Designing a minibinder against a bacterial nuclear transport factor 2 family protein

The target is a bacterial protein of the nuclear transport factor 2 family, or possibly one domain of it. The site lies mostly on its β-strands, bordered by loops and a helix.

Target sequence: MADDWVIVSWTGVSDKKQFLSFIESGDLTHSAMDMIAGTERVRIYGDTAILTGRVTNTAHYKGEEFPADEWTSDIFLKINGEWKCVLSHITPADKTKAN

Starting binder, 94 residues: MKSRKEKLEEVKDLLKEALEAALSGDDEGFDEAFDEIAEIARQVGSDPEFQNDMLSLLLDFAQELKDNGNEDVDERAERRVAQFLATLFWYSLL

Here is the predicted structure of the unmutated complex.
Amino acid sequence: MADDWVIVSWTGVSDKKQFLSFIESGDLTHSAMDMIAGTERVRIYGDTAILTGRVTNTAHYKGEEFPADEWTSDIFLKINGEWKCVLSHITPADKTKAN
Amino acid sequence: MKSRKEKLEEVKDLLKEALEAALSGDDEGFDEAFDEIAEIARQVGSDPEFQNDMLSLLLDFAQELKDNGNEDVDERAERRVAQFLATLFWYSLL
């Protein structure tokens, strides 16, 4: 992850420090992470790579479980010969529309 | 037991085999090389530095495949790479 990485969701933009502080606090953890088969895709455009897919998981916050089902995008740049993720985007999957 | 550096060199060698197989249409050789890479990743487990190095190697592989193999056969290889990248990235993030 690049130093200036951000994650974008319906709640806004979180930087690397904000995101990692939630994980490091121990109040937020994730389990049961699965990729929906057939949704994974990578595209290369020179020194840029874009990964997309659908991920399900269970978030655990202060002892409660919150299932999640989200479409994701991750953008990687090759910087000084090394690939780093610079941007992630998640959007909740619309189960009522996907039927 | 092999060191993490030695395991990373094995991954590099296996990716060379996978590239040659993909460019020659050897689907079985490609799948075998990637199966061995996946086993190495399981042996290392949750090691962030190794997972980041693996991620870089796989993206370099995808870049090389795109540059050298610009045909429909490349789509199958790209899908296999995408599955592995997604597993490595999201499990290493969380």

The binder meets this site with helix 3, helix 4 and a short tail. All structures here are predicted, and every verdict on binding comes from scoring their interfaces, not from experiment. Each round makes swaps in the incumbent, the best binder so far, and is compared with it. Residues are the binder's unless marked as the target's.

What happens with Ala82→Lys in helix 4 and Leu94→Lys in the tail?

Prediction: The design ranks worse. Lys82 keeps alanine's contacts with target Glu40, Arg41 and Val42, but puts a positive charge near target Arg43. Lys94 gives up leucine's packing against target Phe19 and Met33. Either repulsion or lost hydrophobic contact could be responsible.

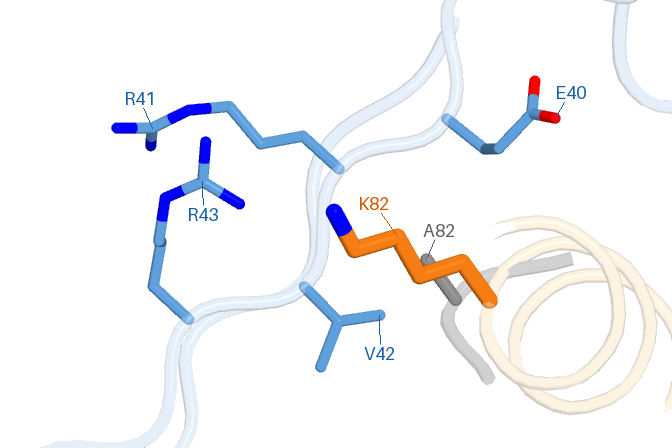
Ala82→Lys beside target Glu40, Arg41, Val42 and Arg43, with the old side chain gray, the new orange and the target blue. Throughout, dashed lines are the polar contacts of just the one model drawn; a bond that most other predictions lack is treated as absent in the text.

How about Ala82→Leu and Leu93→Met, both in helix 4?

Prediction: Binding is less likely, by the model. Leu82 additionally reaches target Leu51, and Met93 reaches target Trp5, but the whole binder shifts. Perhaps the added bulk does not fit the original pose.

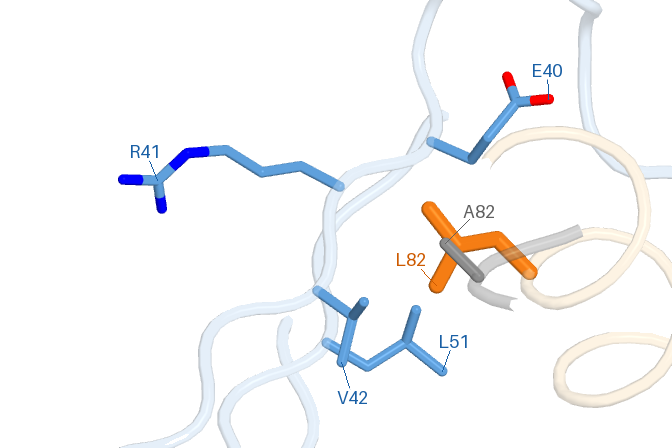
Ala82→Leu with target Glu40, Arg41, Val42 and Leu51.

What do Asn52→Gln in helix 3, with Ala86→Lys and Phe89→Trp in helix 4, bring?

Prediction: This ranks better and becomes the incumbent. Lys86 still packs against target Met35 and Leu51, while adding a hydrogen bond to target Thr72 and a salt bridge to target Asp74. Trp89 retains phenylalanine's contacts, including target Phe76 and Cys85, and hydrogen-bonds to that same aspartate. Both side chains combine a nonpolar body with a hydrogen-bond donor, which plausibly suits an acid amid hydrophobic residues. Gln52 only grazes the target.

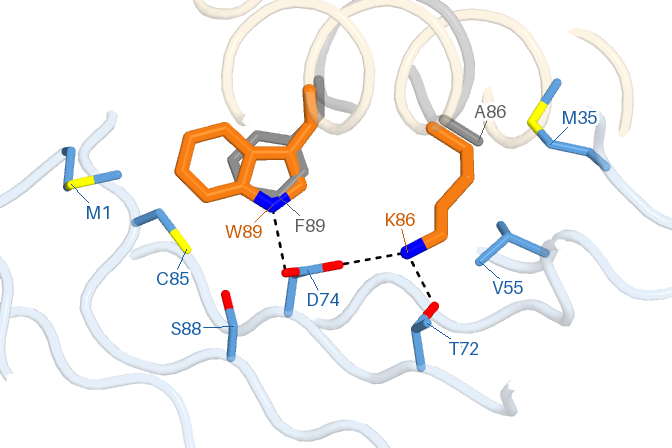
Phe89→Trp and Ala86→Lys around target Met35, Thr72, Asp74 and Cys85.

Where do Lys66→Ala in helix 3, Glu78→Ala and Leu93→Gly in helix 4, and Leu94→Lys lead?

Prediction: To a worse rank. Ala66 loses a hydrogen bond to the backbone of target Ile44, and Ala78 loses a salt bridge to target Arg43. Gly93 and Lys94 surrender most of the leucines' packing. These losses cannot be weighed separately.

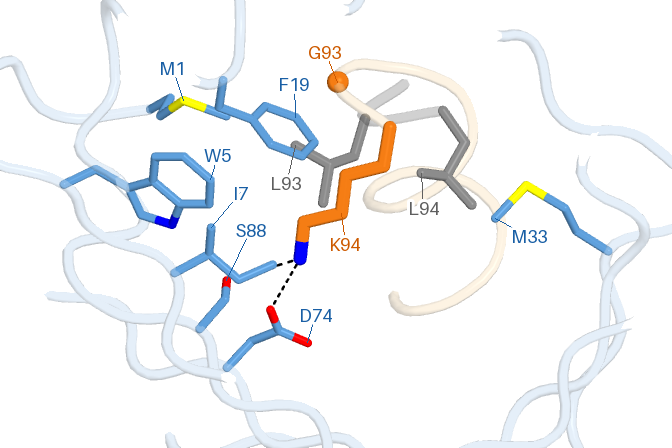
Leu94→Lys and Leu93→Gly near target Trp5, Phe19 and Met33.

What of Asp60→Ser and Gln63→Asn in helix 3, plus Arg79→Asn and Ala82→Gly in helix 4?

Prediction: The design ranks far worse, and the model cannot place it reliably. In the incumbent, Asp60 bonds to target Lys78 and Trp83, and Gln63 to target Gly46, Asp47 and Lys78. Shorter side chains may fall short of these partners, and glycine may loosen helix 4.

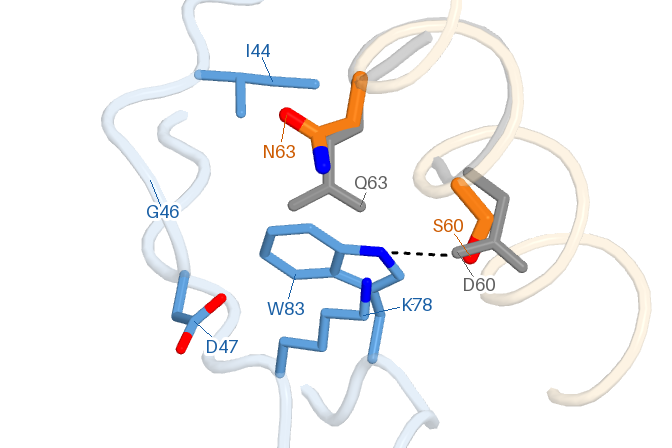
Gln63→Asn and Asp60→Ser with target Gly46, Asp47, Lys78 and Trp83.

How do Arg79→Val, Ala82→Leu, Leu93→Arg and Leu94→Ile fare, along helix 4 and the tail?

Prediction: They rank worse. Arg93 gains a salt bridge to target Asp74 and a hydrogen bond to target Ser88, but abandons target Trp5 and Phe19. Val79 loses touch with target Gly38, Ile94 with target His30, and Leu82 gains no partner. The new bonds apparently cannot offset the rest.

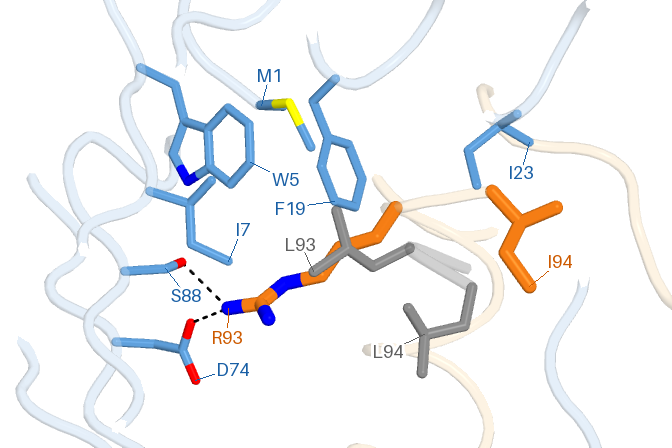
Leu93→Arg and Leu94→Ile near target Trp5, Phe19, Asp74 and Ser88.

And Asp60→Phe, Gln63→Leu, Ala82→Phe and Leu94→Ile?

Prediction: The model finds binding far less likely and settles on no trustworthy arrangement. Phe60 and Leu63 lack the polar groups that engaged target Lys78, and a ring at 82 may crowd the target strand. With no dependable contacts, both explanations remain guesses.

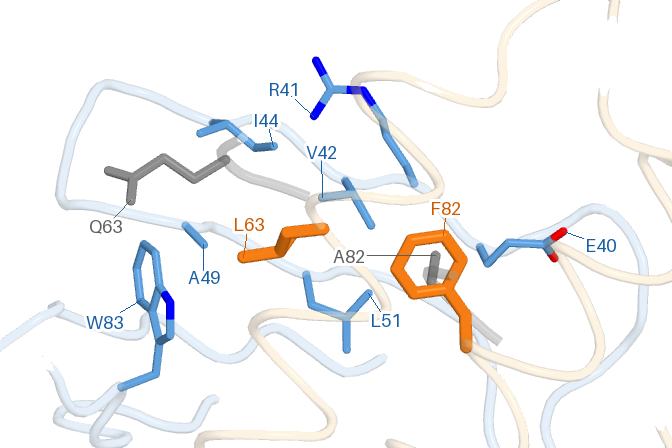
Ala82→Phe and Gln63→Leu with target Glu40, Val42, Ile44 and Trp83.

What follows from Ala62→Thr in helix 3, with Arg79→His and Trp89→Lys in helix 4?

Prediction: The rank gets worse. Thr62 still rests on target Ile44, while His79 has no lasting partner. Lys89 forms a salt bridge with target Asp74 but loses the ring's packing on target Met1, Phe76 and Cys85. This suggests that charge alone cannot replace an aromatic surface here.

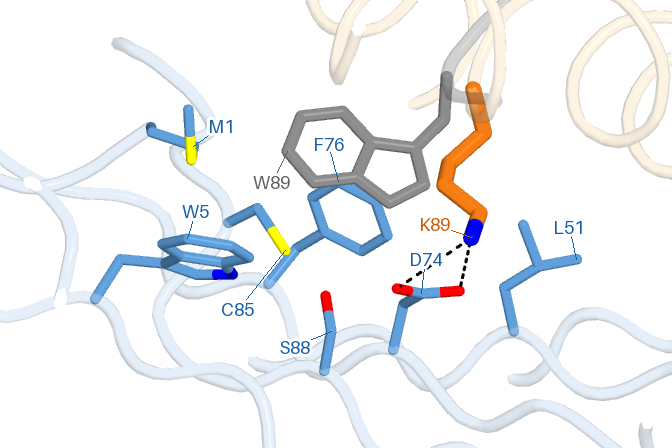
Trp89→Lys among target Met1, Asp74, Phe76 and Cys85.

What comes of Gln83→Arg in helix 4 and Leu94→Gln in the tail?

Prediction: Binding is more likely, by the model, and both swaps enter the incumbent. Gln83 merely lay against target Glu40. Arg83 forms salt bridges with target Asp34 and Glu40 and hydrogen-bonds to the backbone of target Met35, so its long, positive side chain seems well matched to this acidic loop. Gln94 trades packing on target Met33 for a hydrogen bond to target His30.

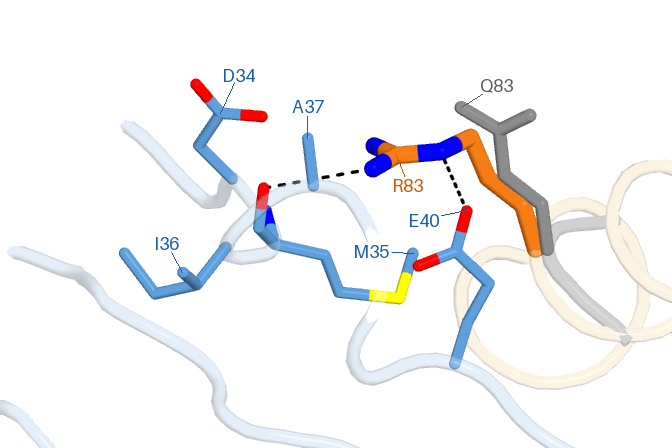
Gln83→Arg beside target Asp34, Met35 and Glu40.

What about Asp13→Arg in helix 1, Leu55→Met in helix 3, and Glu78→Leu and Leu85→Ile in helix 4?

Prediction: The design ranks better and takes over as incumbent. Leu78 packs on target Val42, which glutamate only brushed, and Glu75 now pairs with target Arg43. Ile85 moves from target Val42 to Phe76, staying on target Leu51, while Met55 lets go of target Phe76. Position 13 makes no steady contact either way. Rearranged hydrophobic packing may explain the gain, though no swap is isolated.

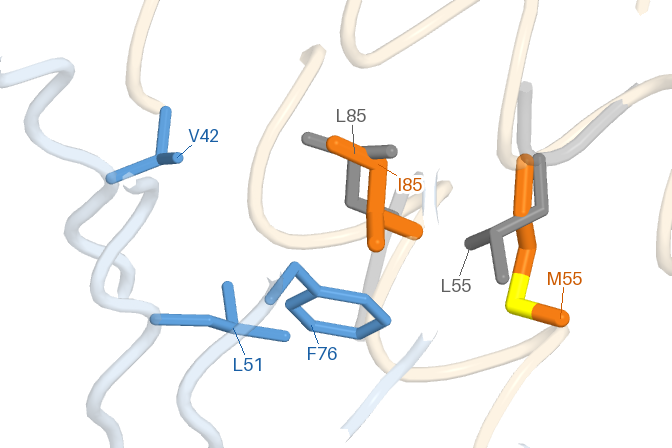
Leu85→Ile and Leu55→Met with target Val42, Leu51 and Phe76.

How does the binder take Ser56→Gly in helix 3, with Glu75→Phe, Ile85→Leu and Leu93→Glu in helix 4?

Prediction: It ranks worse. Phe75 touches target Arg43 but cannot keep the salt bridge, and Glu93 brings negative charge near target Asp74. Gly56 scarcely reaches target Trp83, and Leu85 returns from target Phe76 to Val42. Poorer charge matching is one plausible cause.

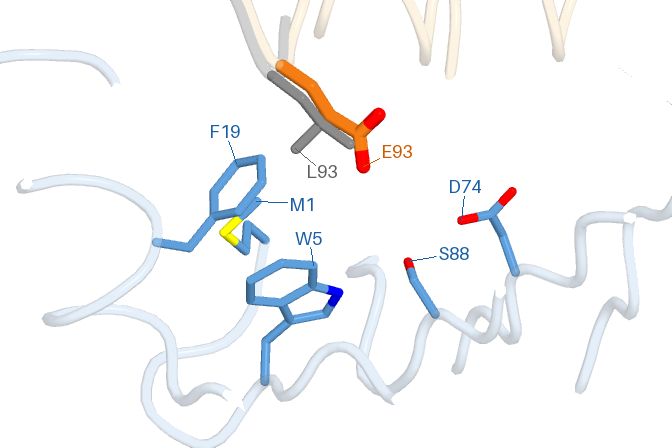
Leu93→Glu near target Phe19, Asp74 and Ser88.

Suppose we make Ser56→Pro, Asp60→Arg, Gln63→Tyr and Arg83→Gln?

Prediction: The result ranks far worse. Arg60 and Tyr63 forfeit the bonds around target Lys78, and Gln83 forfeits the salt bridges to target Asp34 and Glu40. Pro56 still touches target Trp83 but may distort helix 3. Both helices lose polar anchors, which probably accounts for the size of the drop.

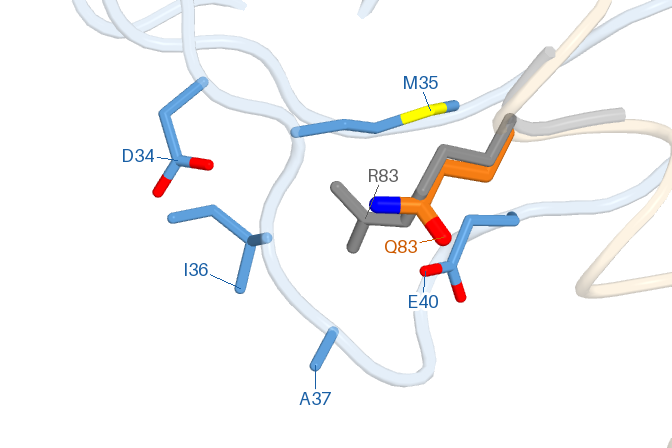
Arg83→Gln beside target Asp34, Met35 and Glu40.

What is the effect of Ala82→Arg, Trp90→Phe, Leu93→Ile and Gln94→His, along helix 4 and the tail?

Prediction: By the model, this is far less likely to bind. Arg82 loses contact with target Glu40, Phe90 leaves target His30 for Val55, and Ile93 leaves target Phe19 for Met1. His94 packs on target His30 without the hydrogen bond. These modest changes do not clearly explain so large a fall.

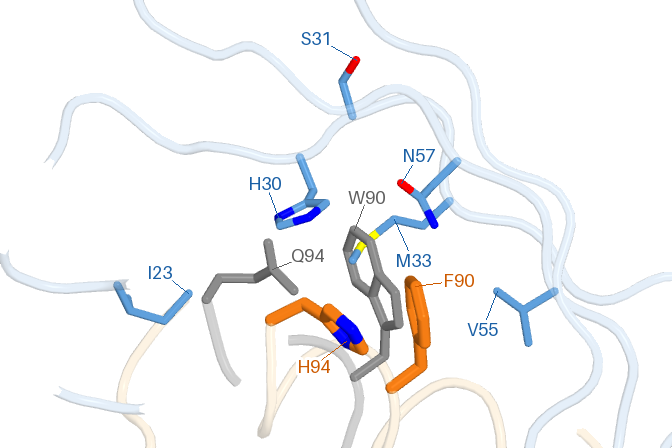
Trp90→Phe and Gln94→His with target His30, Met33, Val55 and Asn57.

What do Ser46→Asp in a loop and Gln63→Glu in helix 3 do?

Prediction: The rank is about the same, and the incumbent stays. Position 46 has no steady partner before or after. Glu63 drops the hydrogen bonds to target Gly46 and Asp47 but forms a salt bridge with target Lys78, seemingly an even exchange.

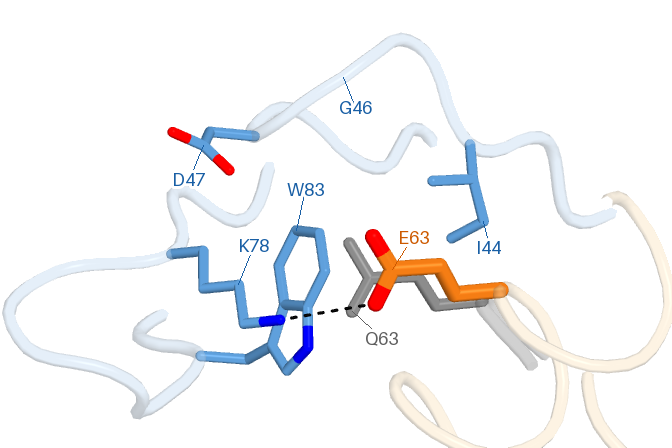
Gln63→Glu with target Ile44, Gly46, Asp47 and Lys78.

How do Lys86→Ile, Tyr91→Ile and Leu93→Trp in helix 4 compare?

Prediction: They rank worse. Ile86 keeps packing on target Met35 and Leu51 but cannot bond to target Thr72 or Asp74. Ile91 loses a faint touch on target Met33, while Trp93 adds target Ile7. The result fits the idea that lysine's charged tip matters at 86.

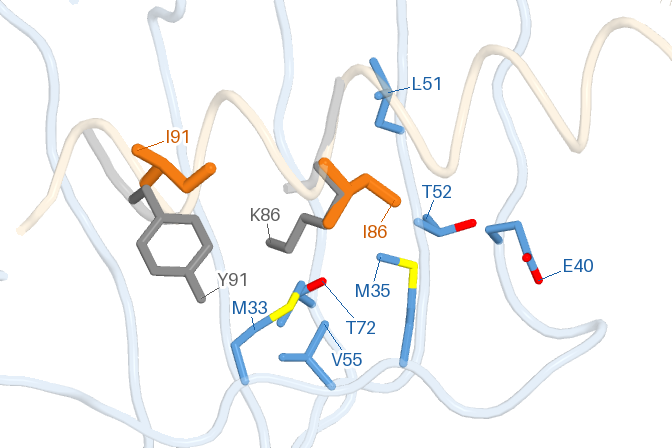
Lys86→Ile and Tyr91→Ile near target Met33, Met35, Leu51 and Thr72.

And what of Ile37→Leu in helix 2, with Leu88→Ala and Leu93→Ile in helix 4?

Prediction: The model rates binding about as likely as before, so the incumbent holds. Positions 37 and 88 make no steady target contact. Ile93 keeps target Phe19 and adds Met1, which suggests that this swap alone did not cause the earlier steep fall.

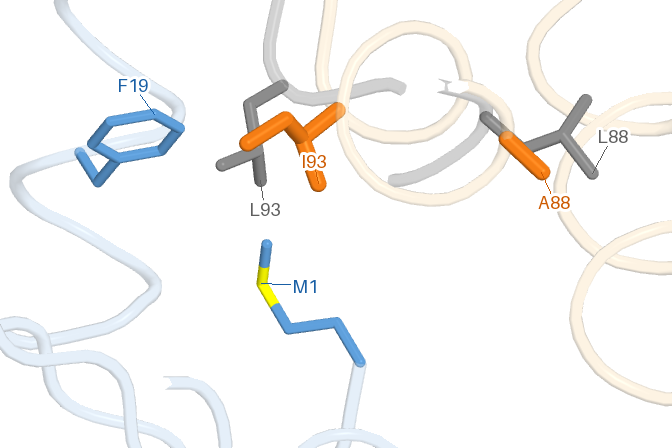
Leu93→Ile and Leu88→Ala, with target Met1 and Phe19.

The best design overall comes from round ten. It ranks far better than the start, and its predicted interface is confident. It carries Asp13→Arg, Asn52→Gln, Leu55→Met, Glu78→Leu, Gln83→Arg, Leu85→Ile, Ala86→Lys, Phe89→Trp and Leu94→Gln.

Final sequence: MKSRKEKLEEVKRLLKEALEAALSGDDEGFDEAFDEIAEIARQVGSDPEFQQDMMSLLLDFAQELKDNGNEDVDERALRRVARFIKTLWWYSLQ

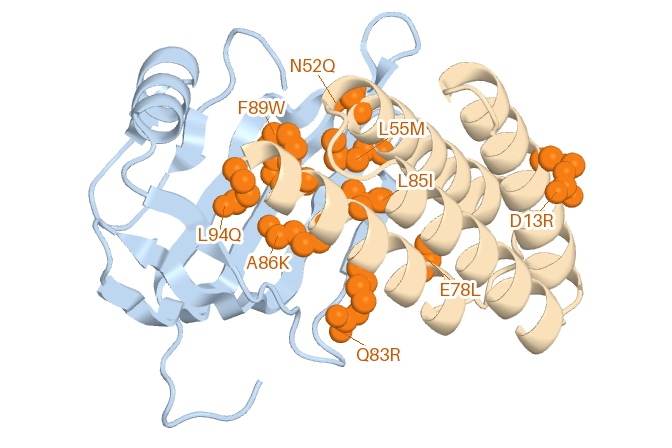
The final complex, with the target pale blue, the binder pale orange and side chains changed from the start as orange spheres.

For this target, the predictions favor hydrophobic packing combined with well-placed charges, although most swaps are tested only in groups. On helix 3, they favor Asp60 and either glutamine or glutamate at 63, facing target Lys78. On helix 4, they favor Arg83 for target Asp34 and Glu40, Lys86 and Trp89 around target Asp74, and Glu75 opposite target Arg43. Leu78 and Ile85 cover the hydrophobic strands, leucine or isoleucine at 93 meets target Phe19, and Trp90 and Gln94 meet target His30.

Position 82 appears to want alanine, since every design that replaces it ranks worse. The predictions also argue against removing the polar groups at 60 and 63 together, placing like charges near target Arg43 or Asp74, and buying a salt bridge at 89 or 93 with lost packing.